Engineer: The target is a cyclic nucleotide-binding domain-containing protein from Syntrophobacteraceae.

Target sequence: MYILQTDLFRDLDNQIIRRFMDESEKVTFEADTILFREGDPAEYFYVFLKGQVKLSLEEGSFVAYLVSKPGEVFGWSSLLERSAYSATATSLSETRAVRIPGAKMREILESQPESAMRFYRRLAKTLGARLLKAYEAVTSVSRAHSAESHGTGQILSMDLPH

Starting minibinder: MSKKSFFFLLFLFTQEYLGDDDEDAEAALDWIEEEWDDDDDEDLDEEEENEILDEFFANNPYLRRRGLNADTFLDFVR

A model of the two together, with the target as the first chain:
């Protein structure tokens, strides 16, 4: 229950998944490749397959999230009519993903409002879970900061990705 | 269905039934990744789909011990 990445597509009609995939491409990035930068036009929605992707803020100064589990999604700004990505995505190892034009996903979902509602509800649950992990990281940093006078402190990055 | 759709649905099926920290899931997903080439333009007919499924389960035999087979996959995508 803590991670619901495989659930995002489960509630969709398989015909909608097929339409998404008809618009998609499988992509491979070598290690240490920038997939997109904070501020870039948010054109693609990504589904992670294999490898490792770092989502970071402030030119890499802060790691917001590490995408490493098959089926995780990132670049979701492309679905919400945002003009730009809120984080930089960088591959840490050879990475394979599926990317889908966000505009095409929106068109397909709009043609099927009941399916769109289920999809966006699942996405909201996924993003909410990531937000709760970020709260836990902030709480852990606060506890480490409070205990710093008695022991070793460790500064943790926020867990919430873009 | 298109090759992209077939392999993506097989990927989702594998994750649905095997879980996150399963060695058998990792091996099956690796097989899917290796067989899913970059040429995504082709459609598969029913015979080709069944051939890929036969190969998938032959190379990942522990899936059958979990009750998974080609019919289970076909039910998943319908």
């Amino acid at each position: 229950m803590y991670i619901l990445q495989t659930d995002l597509f489960r509630d969709l009609d398989n015909q909608i998944i097929r339409r998404f995939m008809d618009e998609s491409e499988k992509v491979t990035f070598e290690a240490d490749t920038i997939l997109f930068r904070e501020g870039d036009p948010a054109e693609y929605f990504y589904v992670f397959l294999k490898g490792q992707v770092k989502l970071s803020l402030e030119e890499g100064s802060f790691v917001a999230y590490l995408v490493s589990k098959p089926g995780e999604v990132f670049g979701w700004s492309s679905l919400l009519e945002r003009s730009a990505y809120s984080a930089t995505a960088t591959s840490l190892s050879e990475t394979r993903a599926v990317r889908i034009p966000g505009a095409k996903m929106r068109e397909i979902l709009e043609s099927q409002p009941e399916s769109a509602m289920r999809f966006y509800r699942r996405l909201a649950k996924t993003l909410g879970a990531r937000l709760l992990k970020a709260y836990e990281a902030v709480t852990s940093v606060s506890r480490a900061h409070s205990a710093e006078s008695h022991g070793t402190g460790q500064i943790l990055s926020m867990d919430l990705p873009h | 269905m298109s090759k992209k759709s077939f392999f993506f649905l097989l990927f989702l099926f594998t994750q649905e039934y095997l879980g996150d920290d399963d060695e058998d899931a990792e091996a099956a997903l690796d097989w899917i990744e290796e067989e899913w080439d970059d040429d995504d333009d082709e459609d598969l007919d029913e015979e080709e789909e069944n051939e890929i499924l036969d190969e998938f389960f032959a190379n990942n035999p522990y899936l059958r011990r979990r009750g998974l087979n080609a019919d289970t996959f076909l039910d998943f995508v319908r």

Analyst: Every structure and outcome here is a computed prediction, with no experimental check.

Engineer: The first mutant combines p.Phe8Met and p.Phe11Met in the binder's first helix. Phe8 rests against target Phe9, Ile17, Met21 and Val47, and Phe11 against target Leu49, Pro70 and Gly71. True or false: the pair weakens predicted binding.

Analyst: False; it barely shifts, so the starting design remains the parent, our running best. Met8 keeps target Met21 and Val47, and Met11 keeps Leu49 and Pro70. Long, flexible methionines probably cover enough of this hydrophobic surface to substitute for the rings.

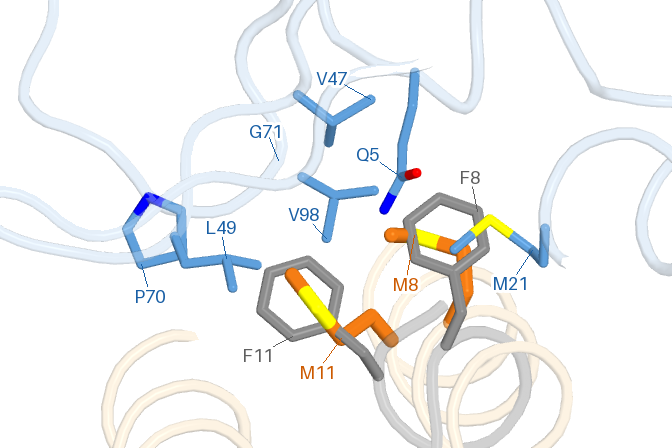
The p.Phe8Met and p.Phe11Met edits, with old side chains gray, new ones orange and target residues, including Met21, Val47, Leu49 and Pro70, blue. Throughout, dashed lines are the polar contacts of just the one model drawn; the text follows the consensus of the predictions, so the two can differ.

Engineer: In the binder's fifth helix, Val77 hydrogen-bonds through its backbone to target Asn14. Is p.Val77Ile predicted to strengthen or weaken binding?

Analyst: Neither, and the parent stays. Ile77 makes the same bond, which plausibly depends little on the side chain.

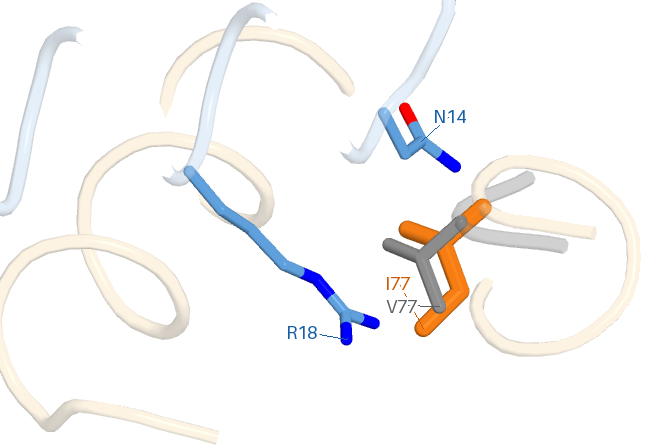
The p.Val77Ile edit with target Asn14 and Arg18.

Engineer: Leu29, in the binder's second helix, touches target Pro70, while loop residue Asp40 has no lasting target contact. Is a mutant with p.Leu29Val and p.Asp40Leu a stronger binder in the model?

Analyst: No, it is predicted to bind about as well and is set aside. The smaller Val29 still reaches target Pro70, and Leu40 finds no steady partner.

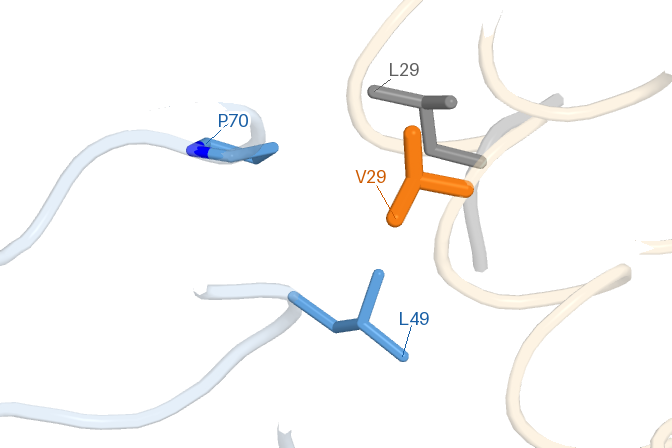
The p.Leu29Val edit with target Leu49 and Pro70.

Engineer: Binder loop residue Asp38 only grazes target Lys26. Does p.Asp38Glu tighten or loosen the modelled complex?

Analyst: Neither, so the parent stands. The longer glutamate lies along target Lys26, Val27 and Thr28 and hydrogen-bonds to Thr28. The added contacts don't explain the flat result.

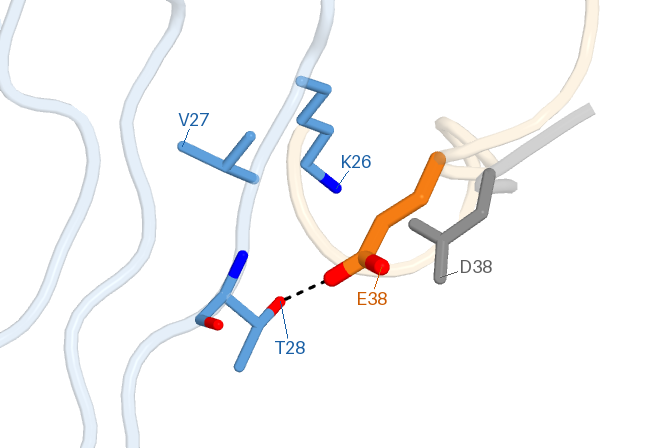
The p.Asp38Glu edit with target Lys26, Val27 and Thr28.

Engineer: Binder Phe11 covers target Leu49, Pro70 and Gly71, and Glu33, in the second helix, forms salt bridges with target Lys26 and Arg96. Characterise the predicted effect of p.Phe11Ser with p.Glu33Asp.

Analyst: Strongly unfavourable, and the pair is dropped. The binder shifts on the target and Ser11 hardly reaches Leu49, while Asp33 keeps the salt bridges. Losing the large hydrophobic ring is the likelier cause, though this mutant doesn't separate the edits.

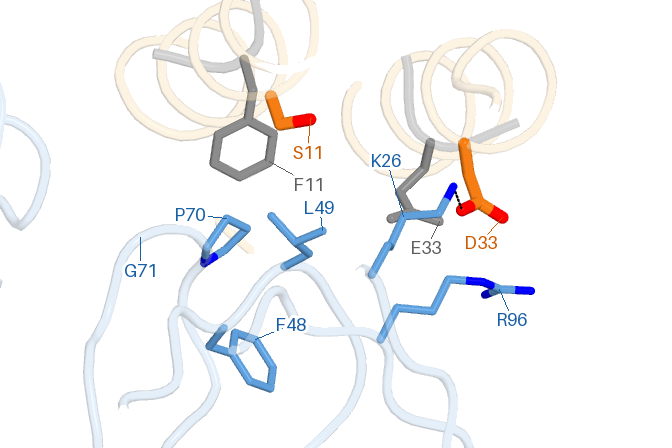
The p.Phe11Ser and p.Glu33Asp edits with target Lys26, Leu49, Pro70 and Arg96.

Engineer: Binder Phe8 sits among target Phe9, Ile17, Met21 and Val47. True or false: p.Phe8Leu weakens predicted binding.

Analyst: True, by a large margin, so Phe8 stays. Leu8 holds only target Met21. Hydrophobicity alone seems insufficient here: branched leucine probably lacks the reach toward Val47 that phenylalanine and methionine share.

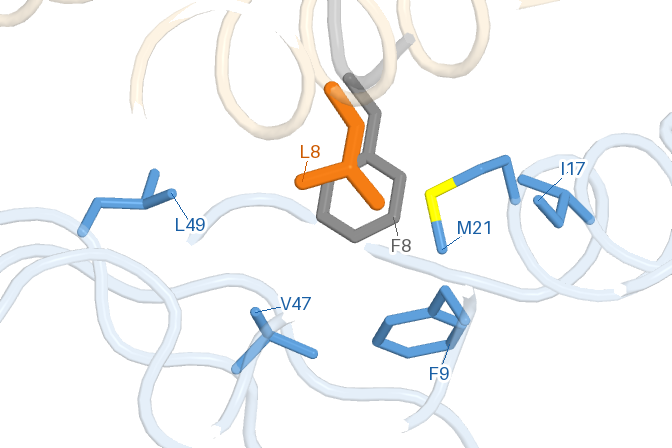
The p.Phe8Leu edit with target Phe9, Ile17, Met21 and Val47.

Engineer: Ser5, in the binder's first helix, touches target Arg18, and Asp38 skims target Lys26. Is p.Ser5Thr with p.Asp38Glu predicted to strengthen or weaken binding?

Analyst: Neither, and the parent is unchanged. Thr5 touches target Met21 as well as Arg18, and Glu38 leans on Lys26, with no net benefit in this combination.

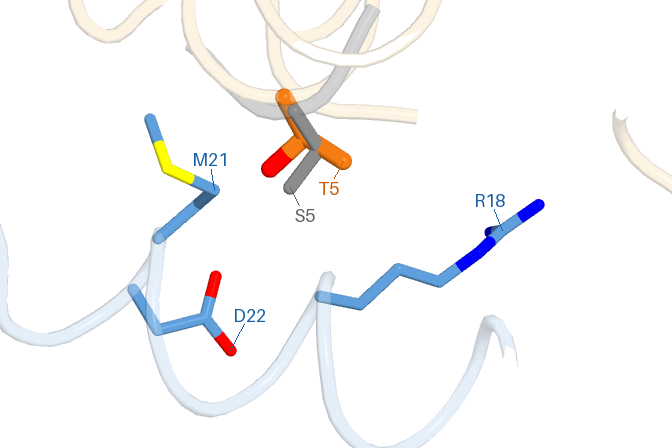
The p.Ser5Thr edit with target Arg18, Met21 and Asp22.

Engineer: Binder Glu33 pairs with target Lys26 and Arg96. With p.Glu33Asp alone, is the mutant a stronger binder in the model?

Analyst: Yes, it is predicted to be stronger and becomes the parent. Asp33 keeps those salt bridges and adds one to target Lys50. The shorter side chain may place its negative charge better within this basic cluster. That also points to Ser11 as the problem in the earlier pair.

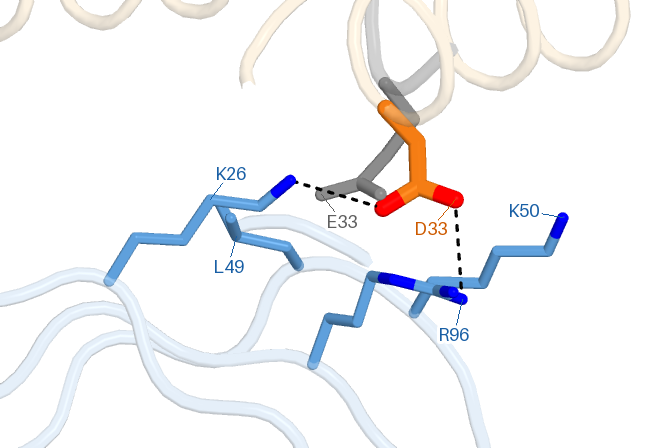
The p.Glu33Asp edit with target Lys26, Lys50 and Arg96.

Engineer: Binder Phe8 fills the patch around target Ile17, Met21 and Val47, and Asp33 pairs with target Lys26, Lys50 and Arg96. Do p.Phe8Val and p.Asp33Lys together tighten or loosen the modelled complex?

Analyst: They loosen it, and neither is kept. The binder docks differently, with Val8 touching only target Phe9 and Lys33 pairing with target Asp22. Lost bulk and a positive charge facing a basic cluster could each contribute.

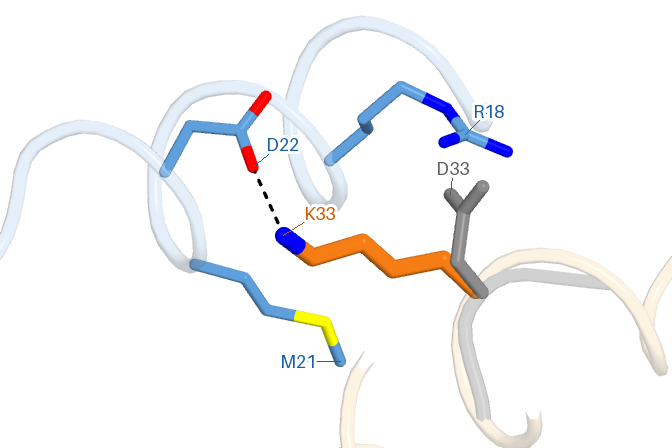
The p.Asp33Lys edit, with the old binder laid onto the new pose, beside target Arg18, Met21 and Asp22.

Engineer: Binder loop residue Asp20 makes only faint contact with target Lys69. Characterise the predicted effect of p.Asp20Ala.

Analyst: Neutral, so the parent stays. Ala20 merely brushes target Ile3 and Gln5, suggesting that this position contributes little.

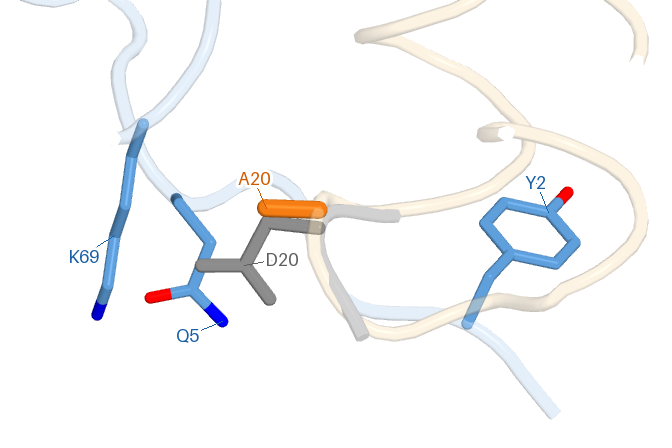
The p.Asp20Ala edit with target Tyr2, Gln5 and Lys69.

Engineer: Binder Phe11 lies over target Leu49, Pro70 and Gly71. True or false: p.Phe11Leu weakens predicted binding.

Analyst: True, and Phe11 is retained. Leu11 scarcely meets target Leu49, and binder Asp33 loses its hold on target Lys26. Phenylalanine, and methionine in the first mutant, extend to Pro70, whereas leucine and serine apparently fall short.

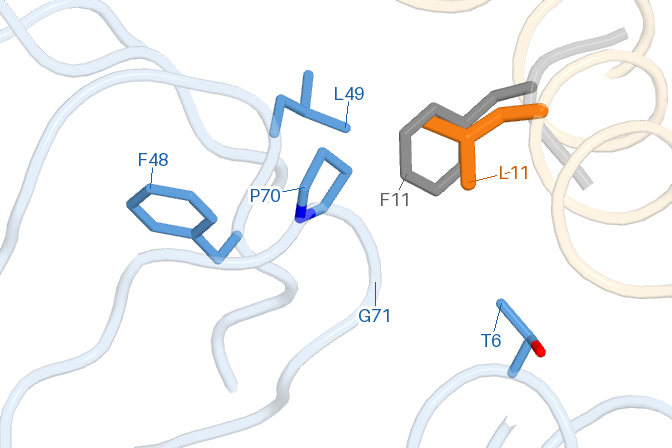
The p.Phe11Leu edit with target Leu49, Pro70 and Gly71.

Engineer: Leu9, in the binder's first helix, touches target Ile17, and Leu74, in the fifth, has no steady target partner. Is p.Leu9Phe with p.Leu74Arg predicted to strengthen or weaken binding?

Analyst: It is predicted to strengthen it, and both edits enter the parent. Binder Phe9 spreads across target Asn14, Ile17 and Arg18, and the Val77 backbone gains a hydrogen bond to Arg18, though Asp33 lets go of target Lys26. Arg74 makes no lasting contact, so the broader ring is the likelier explanation, but neither edit is isolated.

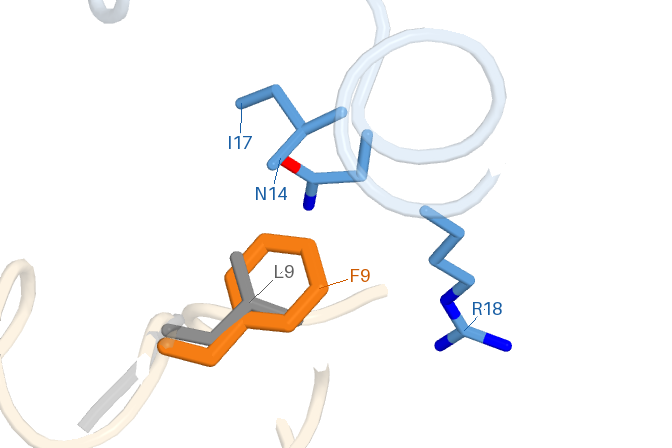
The p.Leu9Phe edit with target Asn14, Ile17 and Arg18.

Engineer: In the binder's first helix, Leu12 contacts target Thr6, Phe9 and Ile17, and Glu16 forms a salt bridge with target Arg10. Is a mutant with p.Leu12Gly and p.Glu16Pro a stronger binder in the model?

Analyst: No, it is predicted to be weaker and is discarded. Gly12 only skims the target's N-terminal residues, and Pro16 meets target Tyr2 with no salt bridge. Glycine and proline also tend to destabilise helices, so lost contacts and a disturbed helix may both matter.

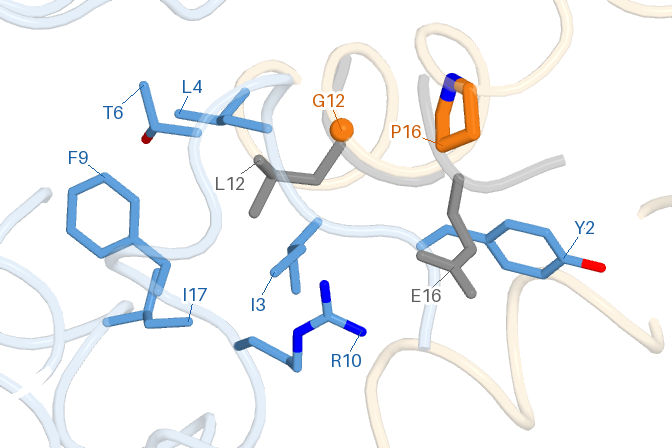
The p.Leu12Gly and p.Glu16Pro edits with target Tyr2, Thr6, Phe9, Arg10 and Ile17.

Engineer: Binder Leu29 touches target Pro70, and the terminal Arg78 grazes target Asn14. Do p.Leu29Val and p.Arg78Tyr tighten or loosen the modelled complex?

Analyst: Neither, so the parent stands. Val29 again keeps target Pro70, and Tyr78 only brushes target Asn14 and Arg18. Both positions appear tolerant.

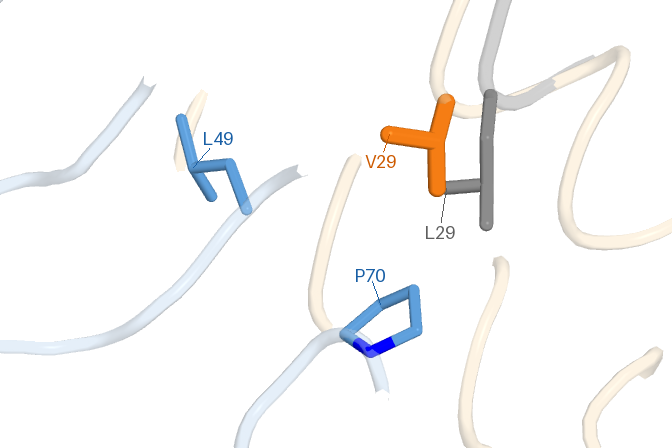
The p.Leu29Val edit with target Leu49 and Pro70.

Engineer: Binder Phe9 spans target Asn14, Ile17 and Arg18, and Phe11 spans target Leu49, Pro70 and Gly71. Characterise the predicted effect of p.Phe9Gln with p.Phe11Met.

Analyst: Unfavourable, so both rings stay. Gln9 hydrogen-bonds to target Asn14 and touches Ile17 but loses Arg18, while Met11 holds only Leu49. The new polar bond probably cannot repay the lost hydrophobic cover. Met11 is tolerated in the first mutant, but here either edit could be responsible.

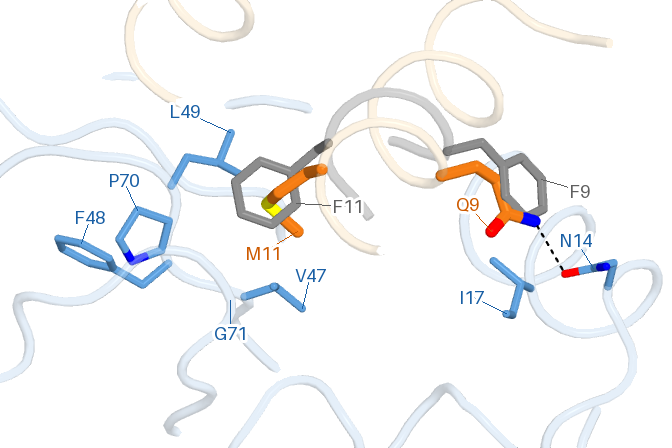
The p.Phe9Gln and p.Phe11Met edits with target Asn14, Ile17, Leu49 and Pro70.

Engineer: Binder Ser5 now only grazes target Arg18, Met21 and Asp22. Gln15, in the same helix, touches target Thr6 and hydrogen-bonds to the backbone of target Pro70. True or false: p.Ser5Thr with p.Gln15Arg weakens predicted binding.

Analyst: False, predicted binding strengthens, and this mutant becomes the parent. Thr5 settles against target Arg18 and Met21, while Arg15 repeats glutamine's contacts. Binder Phe8 also reaches target Val98. Threonine's extra methyl group may improve the fit, though the pair alone cannot show that.

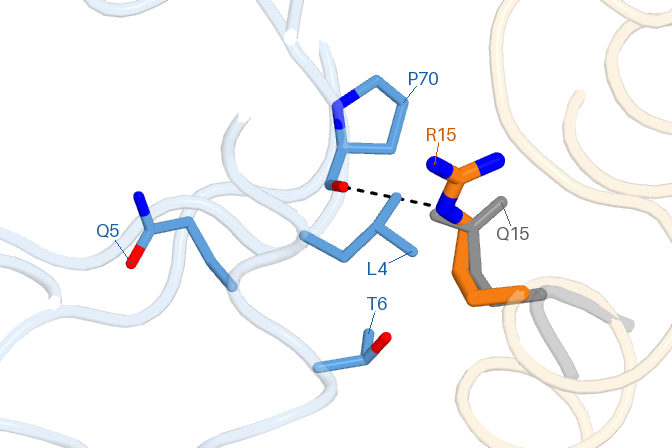
The p.Gln15Arg edit with target Gln5, Thr6 and Pro70.

Engineer: Binder Thr5 rests on target Arg18 and Met21. Is the reversion p.Thr5Ser predicted to strengthen or weaken binding?

Analyst: It is predicted to weaken it, so Thr5 stays. Ser5 makes only glancing contact, and binder Phe8 loses target Val98. This isolates a benefit of threonine, probably from its methyl group filling space. The benefit seems to depend on context, since Thr5 with Glu38 brings no gain in the starting design.

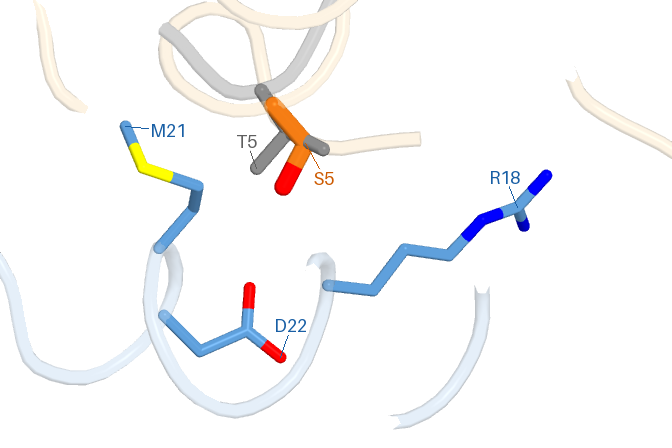
The p.Thr5Ser edit with target Arg18, Met21 and Asp22.

Engineer: Binder Arg15 touches target Thr6 and hydrogen-bonds to the backbone of target Pro70. Is the p.Arg15Val mutant a stronger binder in the model?

Analyst: No, it is predicted to bind about as well, and the parent keeps Arg15. Val15 retains target Thr6 without the hydrogen bond, so neither that bond nor the charge appears essential.

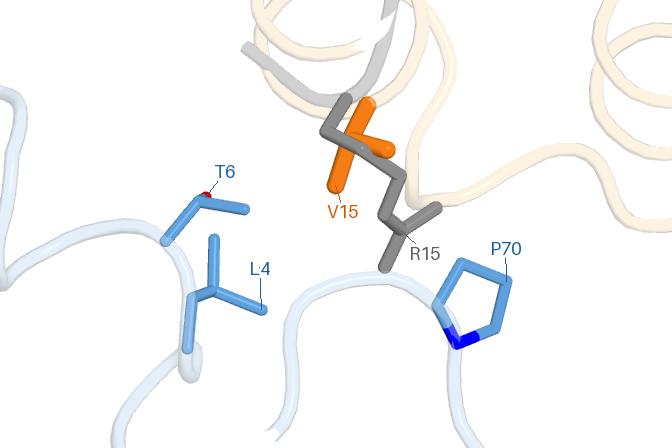
The p.Arg15Val edit with target Leu4, Thr6 and Pro70.

Engineer: Which design comes out best overall?

Analyst: The current parent, carrying p.Ser5Thr, p.Leu9Phe, p.Gln15Arg, p.Glu33Asp and p.Leu74Arg. It is predicted to bind far better than the starting design, with a confidently modelled interface.

Final sequence: MSKKTFFFFLFLFTREYLGDDDEDAEAALDWIDEEWDDDDDEDLDEEEENEILDEFFANNPYLRRRGLNADTFRDFVR

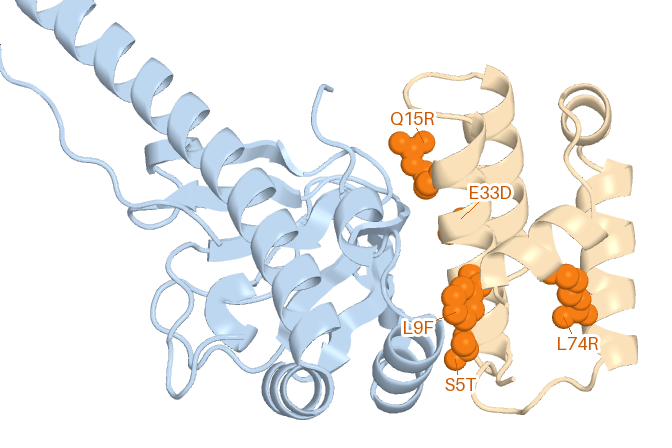
The whole final complex, with the target pale blue, the binder pale orange and side chains that differ from the start as orange spheres.

Engineer: What does this target want from a binder?

Analyst: The predictions favour a first helix with large hydrophobic side chains. Binder Phe8 fills the patch of target Phe9, Ile17, Met21, Val47 and Val98, and Phe11 covers target Leu49, Pro70 and Gly71. Methionine at both is tolerated in the starting design. The favoured helix also carries Phe9 across target Asn14, Ile17 and Arg18, Thr5 against Arg18 and Met21, Leu12 beside the hydrophobic patch and Glu16 opposite Arg10.

At binder position 33, the predictions favour a short acidic side chain facing target Lys50 and Arg96. Binder Trp36 also lies against target Lys26, Leu49 and Val98, though no edit probes it. Positions 15, 20, 29, 38, 40, 77 and 78 tolerate the substitutions tried.

The predictions argue against leucine at binder position 8 or 11, and against serine at 5 in the final design. From paired edits, with less certainty about each, they also disfavour valine at 8, glutamine at 9, serine at 11, glycine at 12, proline at 16 and lysine at 33.